# Substitutions at the interface between a nanobody and a bacterial DUF4365 protein

The starting design was a 117-residue nanobody (VHH) modelled against a bacterial DUF4365 domain-containing protein, where it lay across a largely helical surface and the adjoining strands and loops. All structures, and all verdicts on whether a substitution helped, harmed or preserved binding, came from computation rather than measurement.

Target sequence: MSRYVWSKLNSMQVGTFVEYYAKMEFAMYGFQVYTSEVDDRGLDFIARYEDSDFLSIQVKSIRSNSSYVYMTKNNFKISPTQYLVLSLLVEGKIPNLYLIPATAWLEHNSLFKSYDYEGEGYKSKPEWGLNISGKTVHLLELYSFEKLIQSLVDSYDSTNATKAAESSV

Starting nanobody: EVQLVESGGGLVQTGGSLRLSCTASGSISSFDIMGWYRQVPGTQYELVAGITRSGNIHYEDSVKGRFTISRDNAKNTLYLQMNSLKPEDTGMYYCAGLRLISLSHSWGQGTQVTVSS

Folding the sequences together gives this model.
């Protein structure tokens, strides 16, 4: 029996699966995971490592290396606690996850875009964009989920070791 | 490790101005992003203004047009010019530097800004 036949799932089923998958991956790295029963317009879950700040997580999926993904600026604030989990789906394979801090959008480049749509007569909401293409997909590899979540854990563990040492004095 | 020290906070009346300074013990060019964050006790930190290594600048909507972030790489100093201050701007202001790939932050100890009505 084959697994991860993404082509048999619609976008809602994929979104549901990837959200659960992302939560499981955070839990595997020792994060507490919290889900709201109320639609928070773009917030998919909350994560916390021990007594750290609460992290706000949004999840997006793509089925192609040529995709545009966005979050409205109203729903995805630039904050040290806001993250995007991006899932790249390849038929027959487990989701390939990326963990991207919202602050990455402050450094505009070919991957990270900012559109305000002001002064041009357009009525689209301002957005933070992720422009995935053959020319930009290599930039995503800087944000591999394993690398970034391990960096968070290491940072929090270092902080907690410092607090423990200070308390033992 | 680069240490950051803020100064320039204080008590000011509504409509007044303050200029915050953040002096680093080393090169501020080691950060991908530097910024000013603020916190009202019992709340989460919010990014007030940020500036990237390449010079891109972002302001929180509530301060846009009133606050100006700038840096002087030769002095390893980050500035926040705060004009037309409102009581809602009251809070502890922190200077921070971020390295994006490691997600490591360097934070200052903060400087208090209090805006009276």
């Amino acid at each position: 029996m084959s697994r991860y036949v993404w082509s048999k799932l619609n976008s809602m089923q994929v979104g549901t699966f990837v959200e659960y998958y992302a939560k499981m991956e955070f839990a595997m790295y020792g994060f507490q995971v919290y889900t709201s029963e109320v639609d928070d317009r773009g917030l998919d879950f909350i994560a916390r490592y021990e007594d750290s700040d609460f992290l706000s997580i949004q999840v997006k999926s793509i089925r192609s290396n040529s995709s545009y993904v966005y979050m409205t600026k109203n729903n995805f604030k630039i904050s040290p606690t806001q993250y995007l989990v991006l899932s790249l789906l390849v038929e027959g394979k487990i989701p390939n996850l990326y963990l991207i801090p919202a602050t990455a959008w402050l450094e505009h480049n070919s991957l990270f875009k900012s559109y305000d749509y002001e002064g041009e007569g357009y009525k689209s909401k301002p957005e933070w964009g992720l422009n995935i293409s053959g020319k930009t997909v290599h930039l995503l590899e800087l944000y591999s989920f394993e690398k970034l979540i391990q960096s968070l854990v290491d940072s929090y563990d270092s902080t907690n070791a410092t607090k423990a040492a200070e308390s033992s004095v | 490790e680069v240490q950051l020290v803020e100064s320039g906070g204080g008590l000011v009346q509504t409509g007044g101005s303050l200029r915050l300074s953040c002096t680093a013990s080393g090169s501020i060019s080691s950060f991908d992003i530097m910024g000013w964050y603020r916190q009202v006790p019992g709340t989460q930190y919010e990014l007030v203004a940020g500036i990237t290594r390449s010079g891109n600048i972002h302001y929180e909507d509530s301060v846009k047009g009133r606050f100006t972030i700038s840096r002087d790489n030769a002095k390893n100093t980050l500035y926040l010019q705060m004009n037309s201050l409102k009581p809602e701007d009251t809070g502890m202001y922190y200077c921070a530097g971020l390295r994006l790939i490691s997600l490591s932050h360097s934070w200052g100890q903060g400087t208090q800004v209090t805006v009276s009505s």

Residues were numbered sequentially along each chain, without an antibody numbering scheme. The nanobody's CDR3 made mostly nonpolar contacts: L98 lay against target T103, L100 against T103 and A104, I101 against L142 and Y143, and L103 against P101, L148 and L152. In CDR1, I33 touched target T103 and L106. In CDR2, T52 rested on target L106 and E107, both T52 and S54 formed hydrogen bonds to E107, and H58 met target I78, L106 and W128. The framework also took part, with Y37 on target P80 and L47 on target I78.

Each mutant was made from, and compared with, the best design up to that point, termed the parent sequence.

## S54K + L98Q

In the starting nanobody, S54 of CDR2 was hydrogen-bonded to target E107, and L98 of CDR3 leaned on target T103. Replacing both was predicted to improve binding greatly, and the double mutant became the parent sequence.

K54 had no stable contact with the target, whereas Q98 stayed against T103 and added a hydrogen bond to it. An amide is a plausible partner for threonine, and lysine may have offered some distant attraction to the acidic E107. Neither substitution was tested alone, so the gain could not be assigned to one of them.

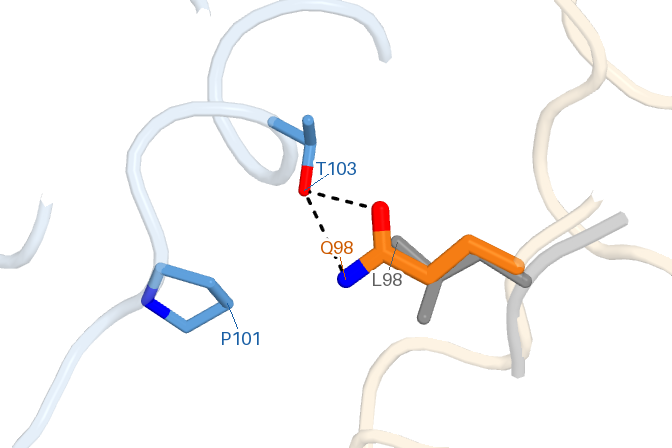
L98Q near target P101 and T103, with the old side chain in gray, the new one in orange and target residues in blue. Here and below, any dashes link polar atoms that lie close in one sampled model; a bond that most other predictions lack is treated as absent in the text.

## I101V

I101 of CDR3, which rested on target L142 and Y143, was shortened to valine. Predicted affinity was essentially unchanged, and the parent sequence was retained.

V101 only grazed target L142, L148 and S151. The position apparently tolerated a slightly smaller hydrophobic residue, although the contacts did not explain why looser packing carried no clear cost.

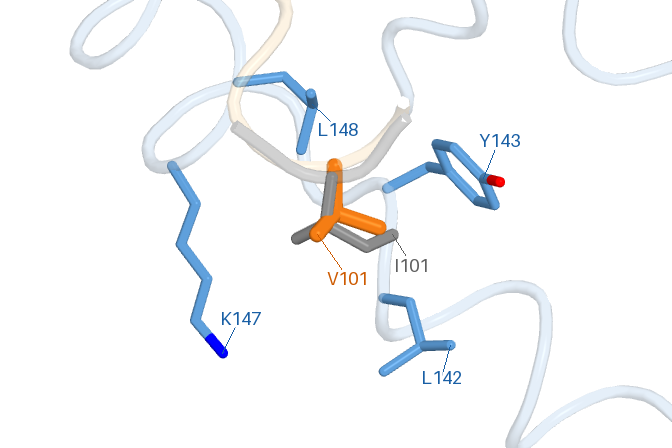
I101V beside target L142, Y143, K147 and L148.

## N56H

Histidine replaced N56 of CDR2, which formed a hydrogen bond to the backbone of target E107. The mutant scored about level with the parent sequence and was not carried forward.

H56 lacked the hydrogen bond but lay against target H108. The new contact may have made up for the lost one, or the bond may have contributed little.

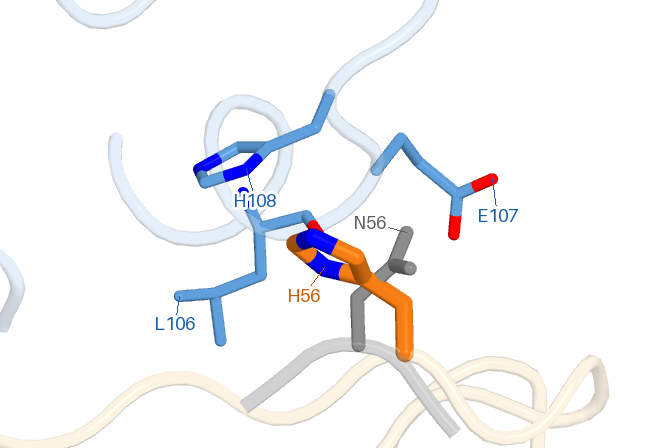
N56H with target L106, E107 and H108.

## T52R + S102V

This mutant altered T52 of CDR2, which sat on target L106, and S102 of CDR3, which brushed target S151. It scored far below the parent sequence and was set aside.

No reliable binding pose was obtained, so new contacts could not be described. A long arginine might have been hard to accommodate against the target helix, but this mutant alone could not separate the two substitutions.

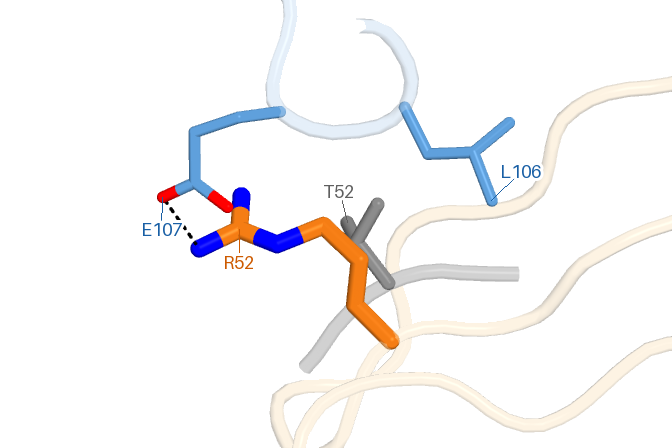
T52R next to target L106 and E107.

## T52S

Nanobody T52, in contact with target L106, was changed to serine, which keeps the hydroxyl and lacks the methyl group. Predicted affinity was higher, and T52S entered the parent sequence.

S52 made only glancing contact with target L106 and E107. Elsewhere, nanobody N56 settled against target H108 and the backbone of I101 gained a hydrogen bond to target S151, while I33 lost its contact with target T103. Removing the methyl group probably relieved crowding and let the loops seat a little differently.

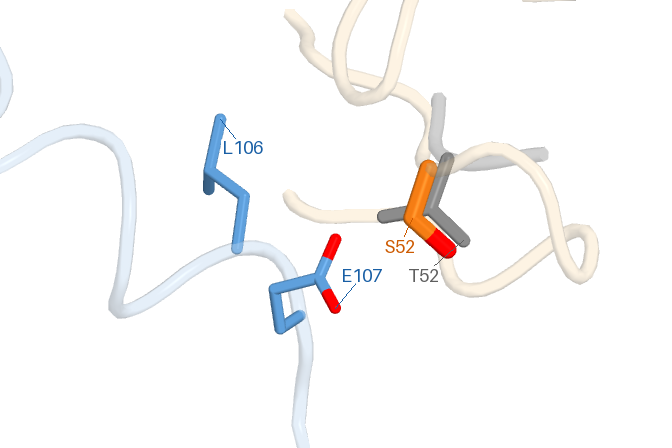
T52S alongside target L106 and E107.

## S52G

Glycine removed the side chain of nanobody S52, which had lightly touched target L106 and E107. The substitution was predicted to leave binding about the same, so serine was kept.

G52 retained a faint contact with L106. This suggested that the hydroxyl was dispensable and that serine's advantage over threonine lay in its size.

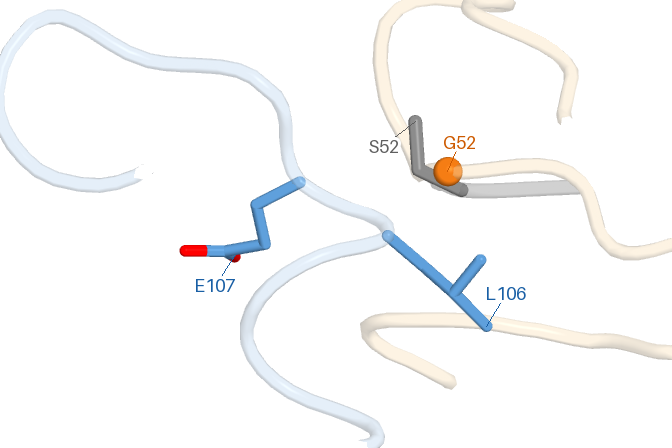
The S52G site with target L106 and E107.

## L100Q

L100 of CDR3 lay across target T103, A104 and E107 and was exchanged for glutamine. Predicted affinity was much lower, and leucine was retained.

Q100 contacted only A104, and the hydrogen bond between the neighbouring I101 backbone and target S151 disappeared. Leucine's branched, nonpolar end probably covered this stretch of helix better than a polar amide could, and may also have helped to position the rest of CDR3.

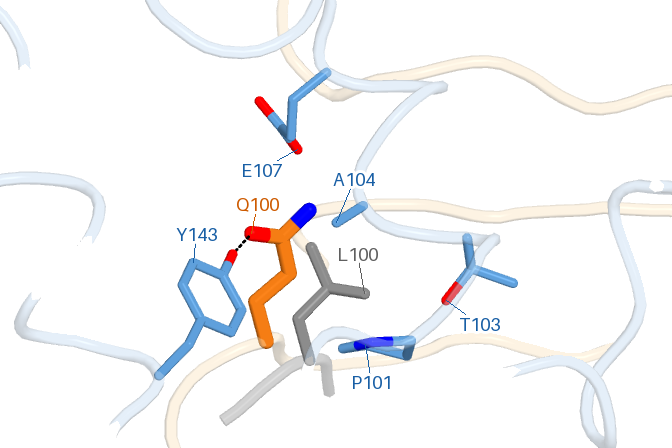
L100Q among target P101, T103, A104, E107 and Y143.

## Q98F + S104H

Two CDR3 residues were replaced together: Q98, which touched and hydrogen-bonded to target T103, and S104, which had no persistent partner on the target. The mutant scored above the parent sequence and took its place.

F98 gave up the hydrogen bond but lay against target P80 and T103, and H104 reached target S155. In addition, nanobody I33 met target E107, H58 met target H108, and Y37 formed a hydrogen bond to the backbone of target I78. Aromatic rings often pack well against proline, but the gain could have come from either substitution or from the wider adjustment.

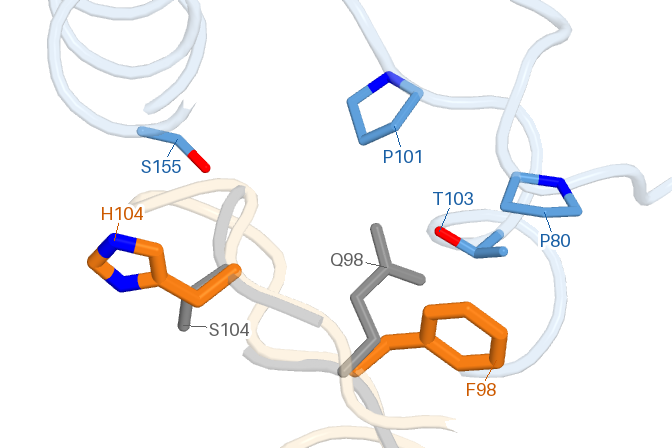
Q98F + S104H with target P80, P101, T103 and S155.

## N56E

Nanobody N56, by now both bonded to the backbone of target E107 and resting on H108, was changed to glutamate. This was predicted to impair binding, and the parent sequence stood.

E56 kept the H108 contact without the hydrogen bond. Nanobody H58 lost its own contact with H108, and D32 was no longer close to the similarly charged target E107. Because histidine had earlier forgone the same hydrogen bond without penalty, a likelier cause was the new negative charge in the vicinity of E107.

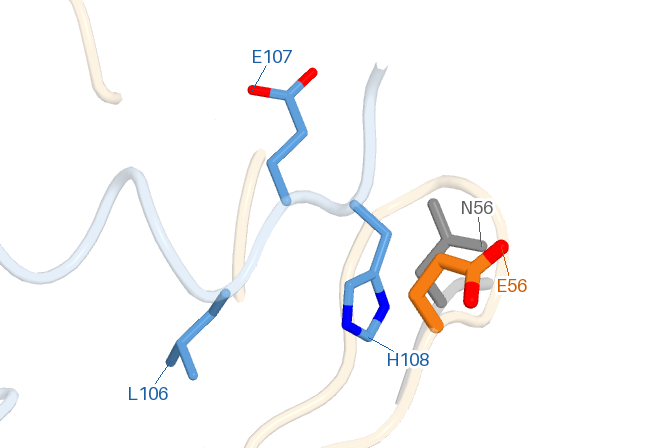
N56E beside target L106, E107 and H108.

## H104R

Arginine was placed at CDR3 position 104, where histidine had rested on target S155. The substitution was predicted to improve binding and was adopted into the parent sequence.

R104 merely skimmed target S158, so direct contacts did not account for the gain. Longer-range attraction to acidic target residues such as D154 was a possibility, but no salt bridge was seen there.

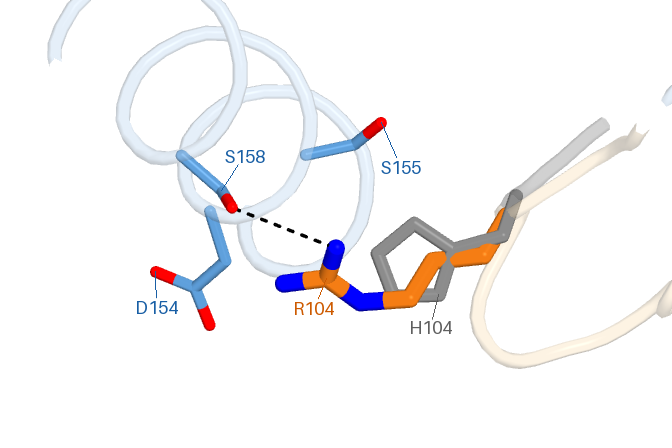
H104R near target D154, S155 and S158.

## L100V

Nanobody L100, still spanning target T103, A104 and E107, was replaced by valine. The mutant fell far below the parent sequence in predicted affinity and was discarded.

It could not be placed on the target with confidence. Valine is nonpolar but shorter than leucine and branched nearer the backbone. Together with L100Q, this suggested that the position needed both reach and hydrophobic character.

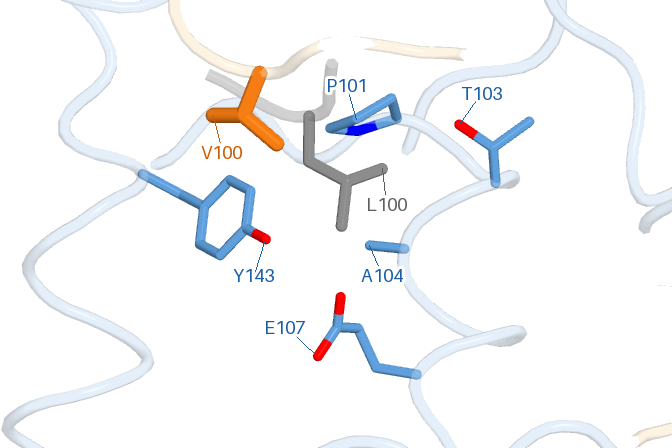
L100V overlaid on the pose of the parent sequence, with target P101, T103, A104, E107 and Y143.

## S52R

Arginine was introduced on its own in place of nanobody S52, which grazed target L106 and E107. Binding was predicted to be severely impaired, and serine stayed.

The model gave no dependable arrangement of the complex. Arginine at this position was thus damaging without S102V, probably through its bulk, and any attraction to target E107 evidently failed to compensate.

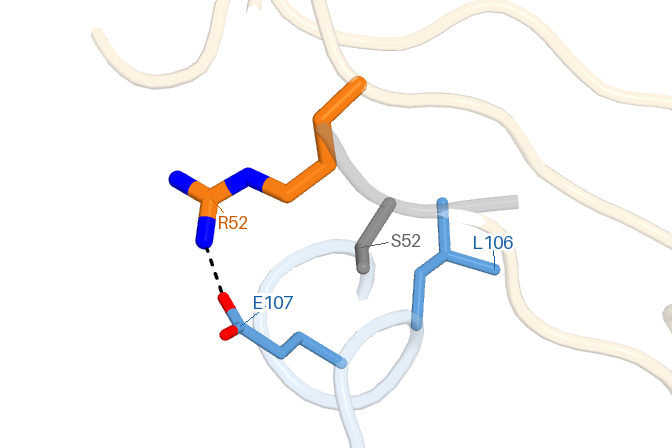
S52R with target L106 and E107.

## S52T

This mutant restored the original threonine in place of nanobody S52, with its light contacts to target L106 and E107. It scored far below the parent sequence and was not kept.

T52 again pressed on L106. Nanobody I33 lost its contact with target E107, H58 lost target H108, and D32 moved away from E107. The result agreed with the earlier gain from T52S and suggested that one extra methyl group could hold neighbouring residues off the target.

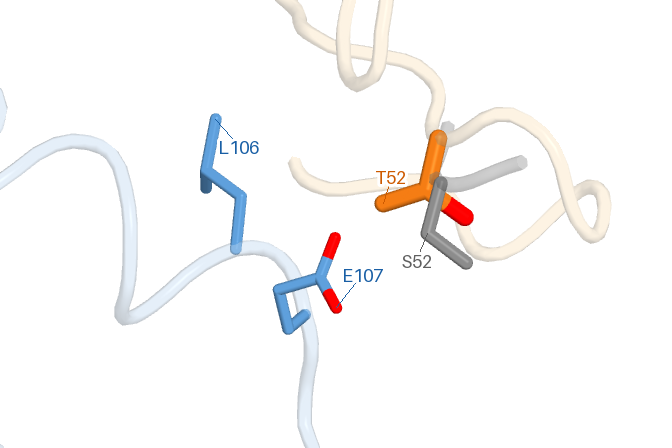
S52T next to target L106 and E107.

## N56P + L103F

In CDR2, N56 engaged the backbone of target E107 and touched H108; in CDR3, L103 was nestled among target P101, L148, S151 and L152. With proline and phenylalanine in their respective places, predicted affinity was far lower, and the parent sequence was unchanged.

No trustworthy pose emerged. Proline lacks asparagine's amide side chain and restricts the loop backbone, while phenylalanine may have overfilled the space occupied by leucine. Either or both could have been responsible.

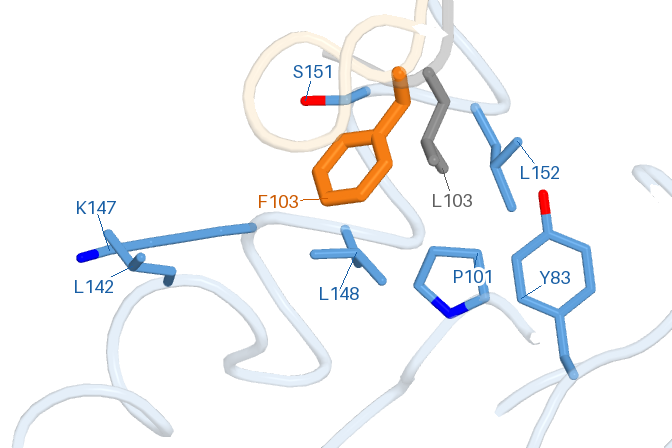
L103F among target Y83, P101, L142, K147, L148, S151 and L152.

## S52M

Methionine replaced nanobody S52, which lay just within reach of target L106 and E107. The substitution was predicted to impair binding greatly and was rejected.

The mutant's placement on the target was too uncertain to assign contacts. Since methionine is uncharged and flexible, size was the simplest explanation for the series: glycine and serine fitted, whereas threonine, methionine and arginine were disfavored.

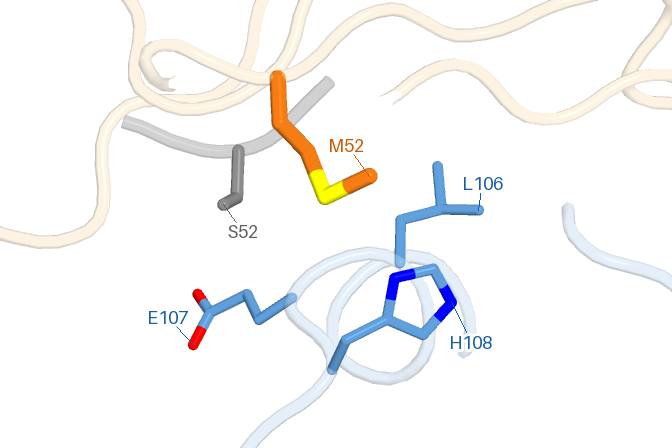
S52M near target L106, E107 and H108.

## I33T + H58K

This mutant changed I33 of CDR1, which lay on target L106 and E107, and H58 of CDR2, which contacted target L106, H108 and W128. It scored far below the parent sequence, which was retained.

The nanobody shifted on the target. T33 touched only L106. K58 kept L106 and H108 and formed a hydrogen bond to target S114, but lost W128 and came near the positively charged target K73. Nanobody Y37 lost its bond to target I78, L47 left target L106, and D32 drew away from target E107. New hydrogen bonds joined nanobody Q44 to target S56 and the S102 backbone to target S151, and F98 met target P101. Poorer nonpolar packing and charge repulsion may have outweighed these additions, though the share of each substitution was unknown.

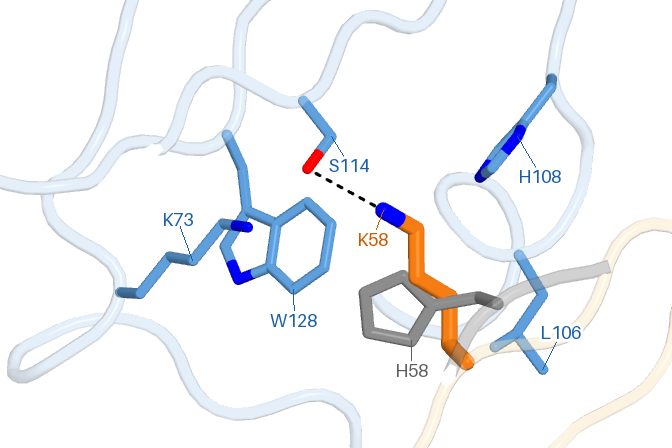
H58K with target K73, L106, H108, S114 and W128.

## The final design: T52S + S54K + L98F + S104R

The best design overall was the H104R mutant, which carried four substitutions relative to the starting nanobody and had a far higher predicted affinity.

Final nanobody: EVQLVESGGGLVQTGGSLRLSCTASGSISSFDIMGWYRQVPGTQYELVAGISRKGNIHYEDSVKGRFTISRDNAKNTLYLQMNSLKPEDTGMYYCAGFRLISLRHSWGQGTQVTVSS

Its interface was modelled with confidence. Alongside the CDR contacts, framework Y37 bonded to the backbone of target I78, L47 lay on target I78 and L106, W107 rested on target P80, and K64 formed a salt bridge with target D116. Potential repulsion remained between nanobody D32 and target E107, and between nanobody D61 and target D116.

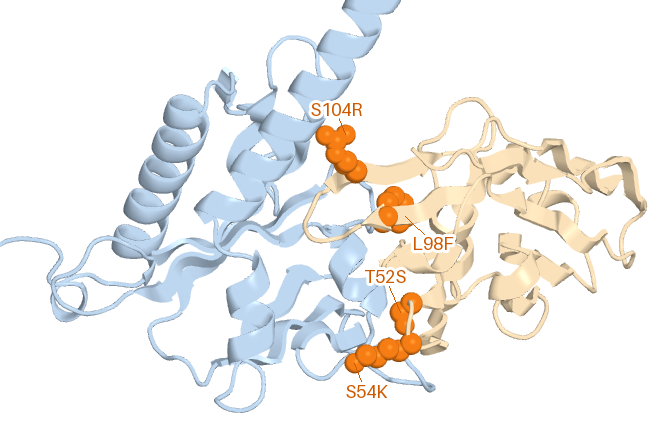
The whole final complex, with the target in pale blue, the nanobody in pale orange and side chains that differ from the start as orange spheres.

## What the predictions favored against this target

The predictions favored close, largely nonpolar coverage of the target surface from T103 to E107. Nanobody position 100 was best served by leucine, with polar glutamine and shorter valine both costly. Position 52 needed a very small residue, serine or glycine. I33, H58 and L103 also carried the modelled interface and appeared worth preserving, although each was changed only in a double mutant.

Other positions allowed more latitude: isoleucine or valine at 101, and asparagine or histidine at 56. Arginine was preferred to histidine at 104, while K54 and F98 were supported only as members of favorable pairs. The main features to avoid, according to the predictions, were bulk at 52, loss of reach or hydrophobicity at 100, an acidic residue at 56 and, more tentatively, a positive charge at 58 near target K73.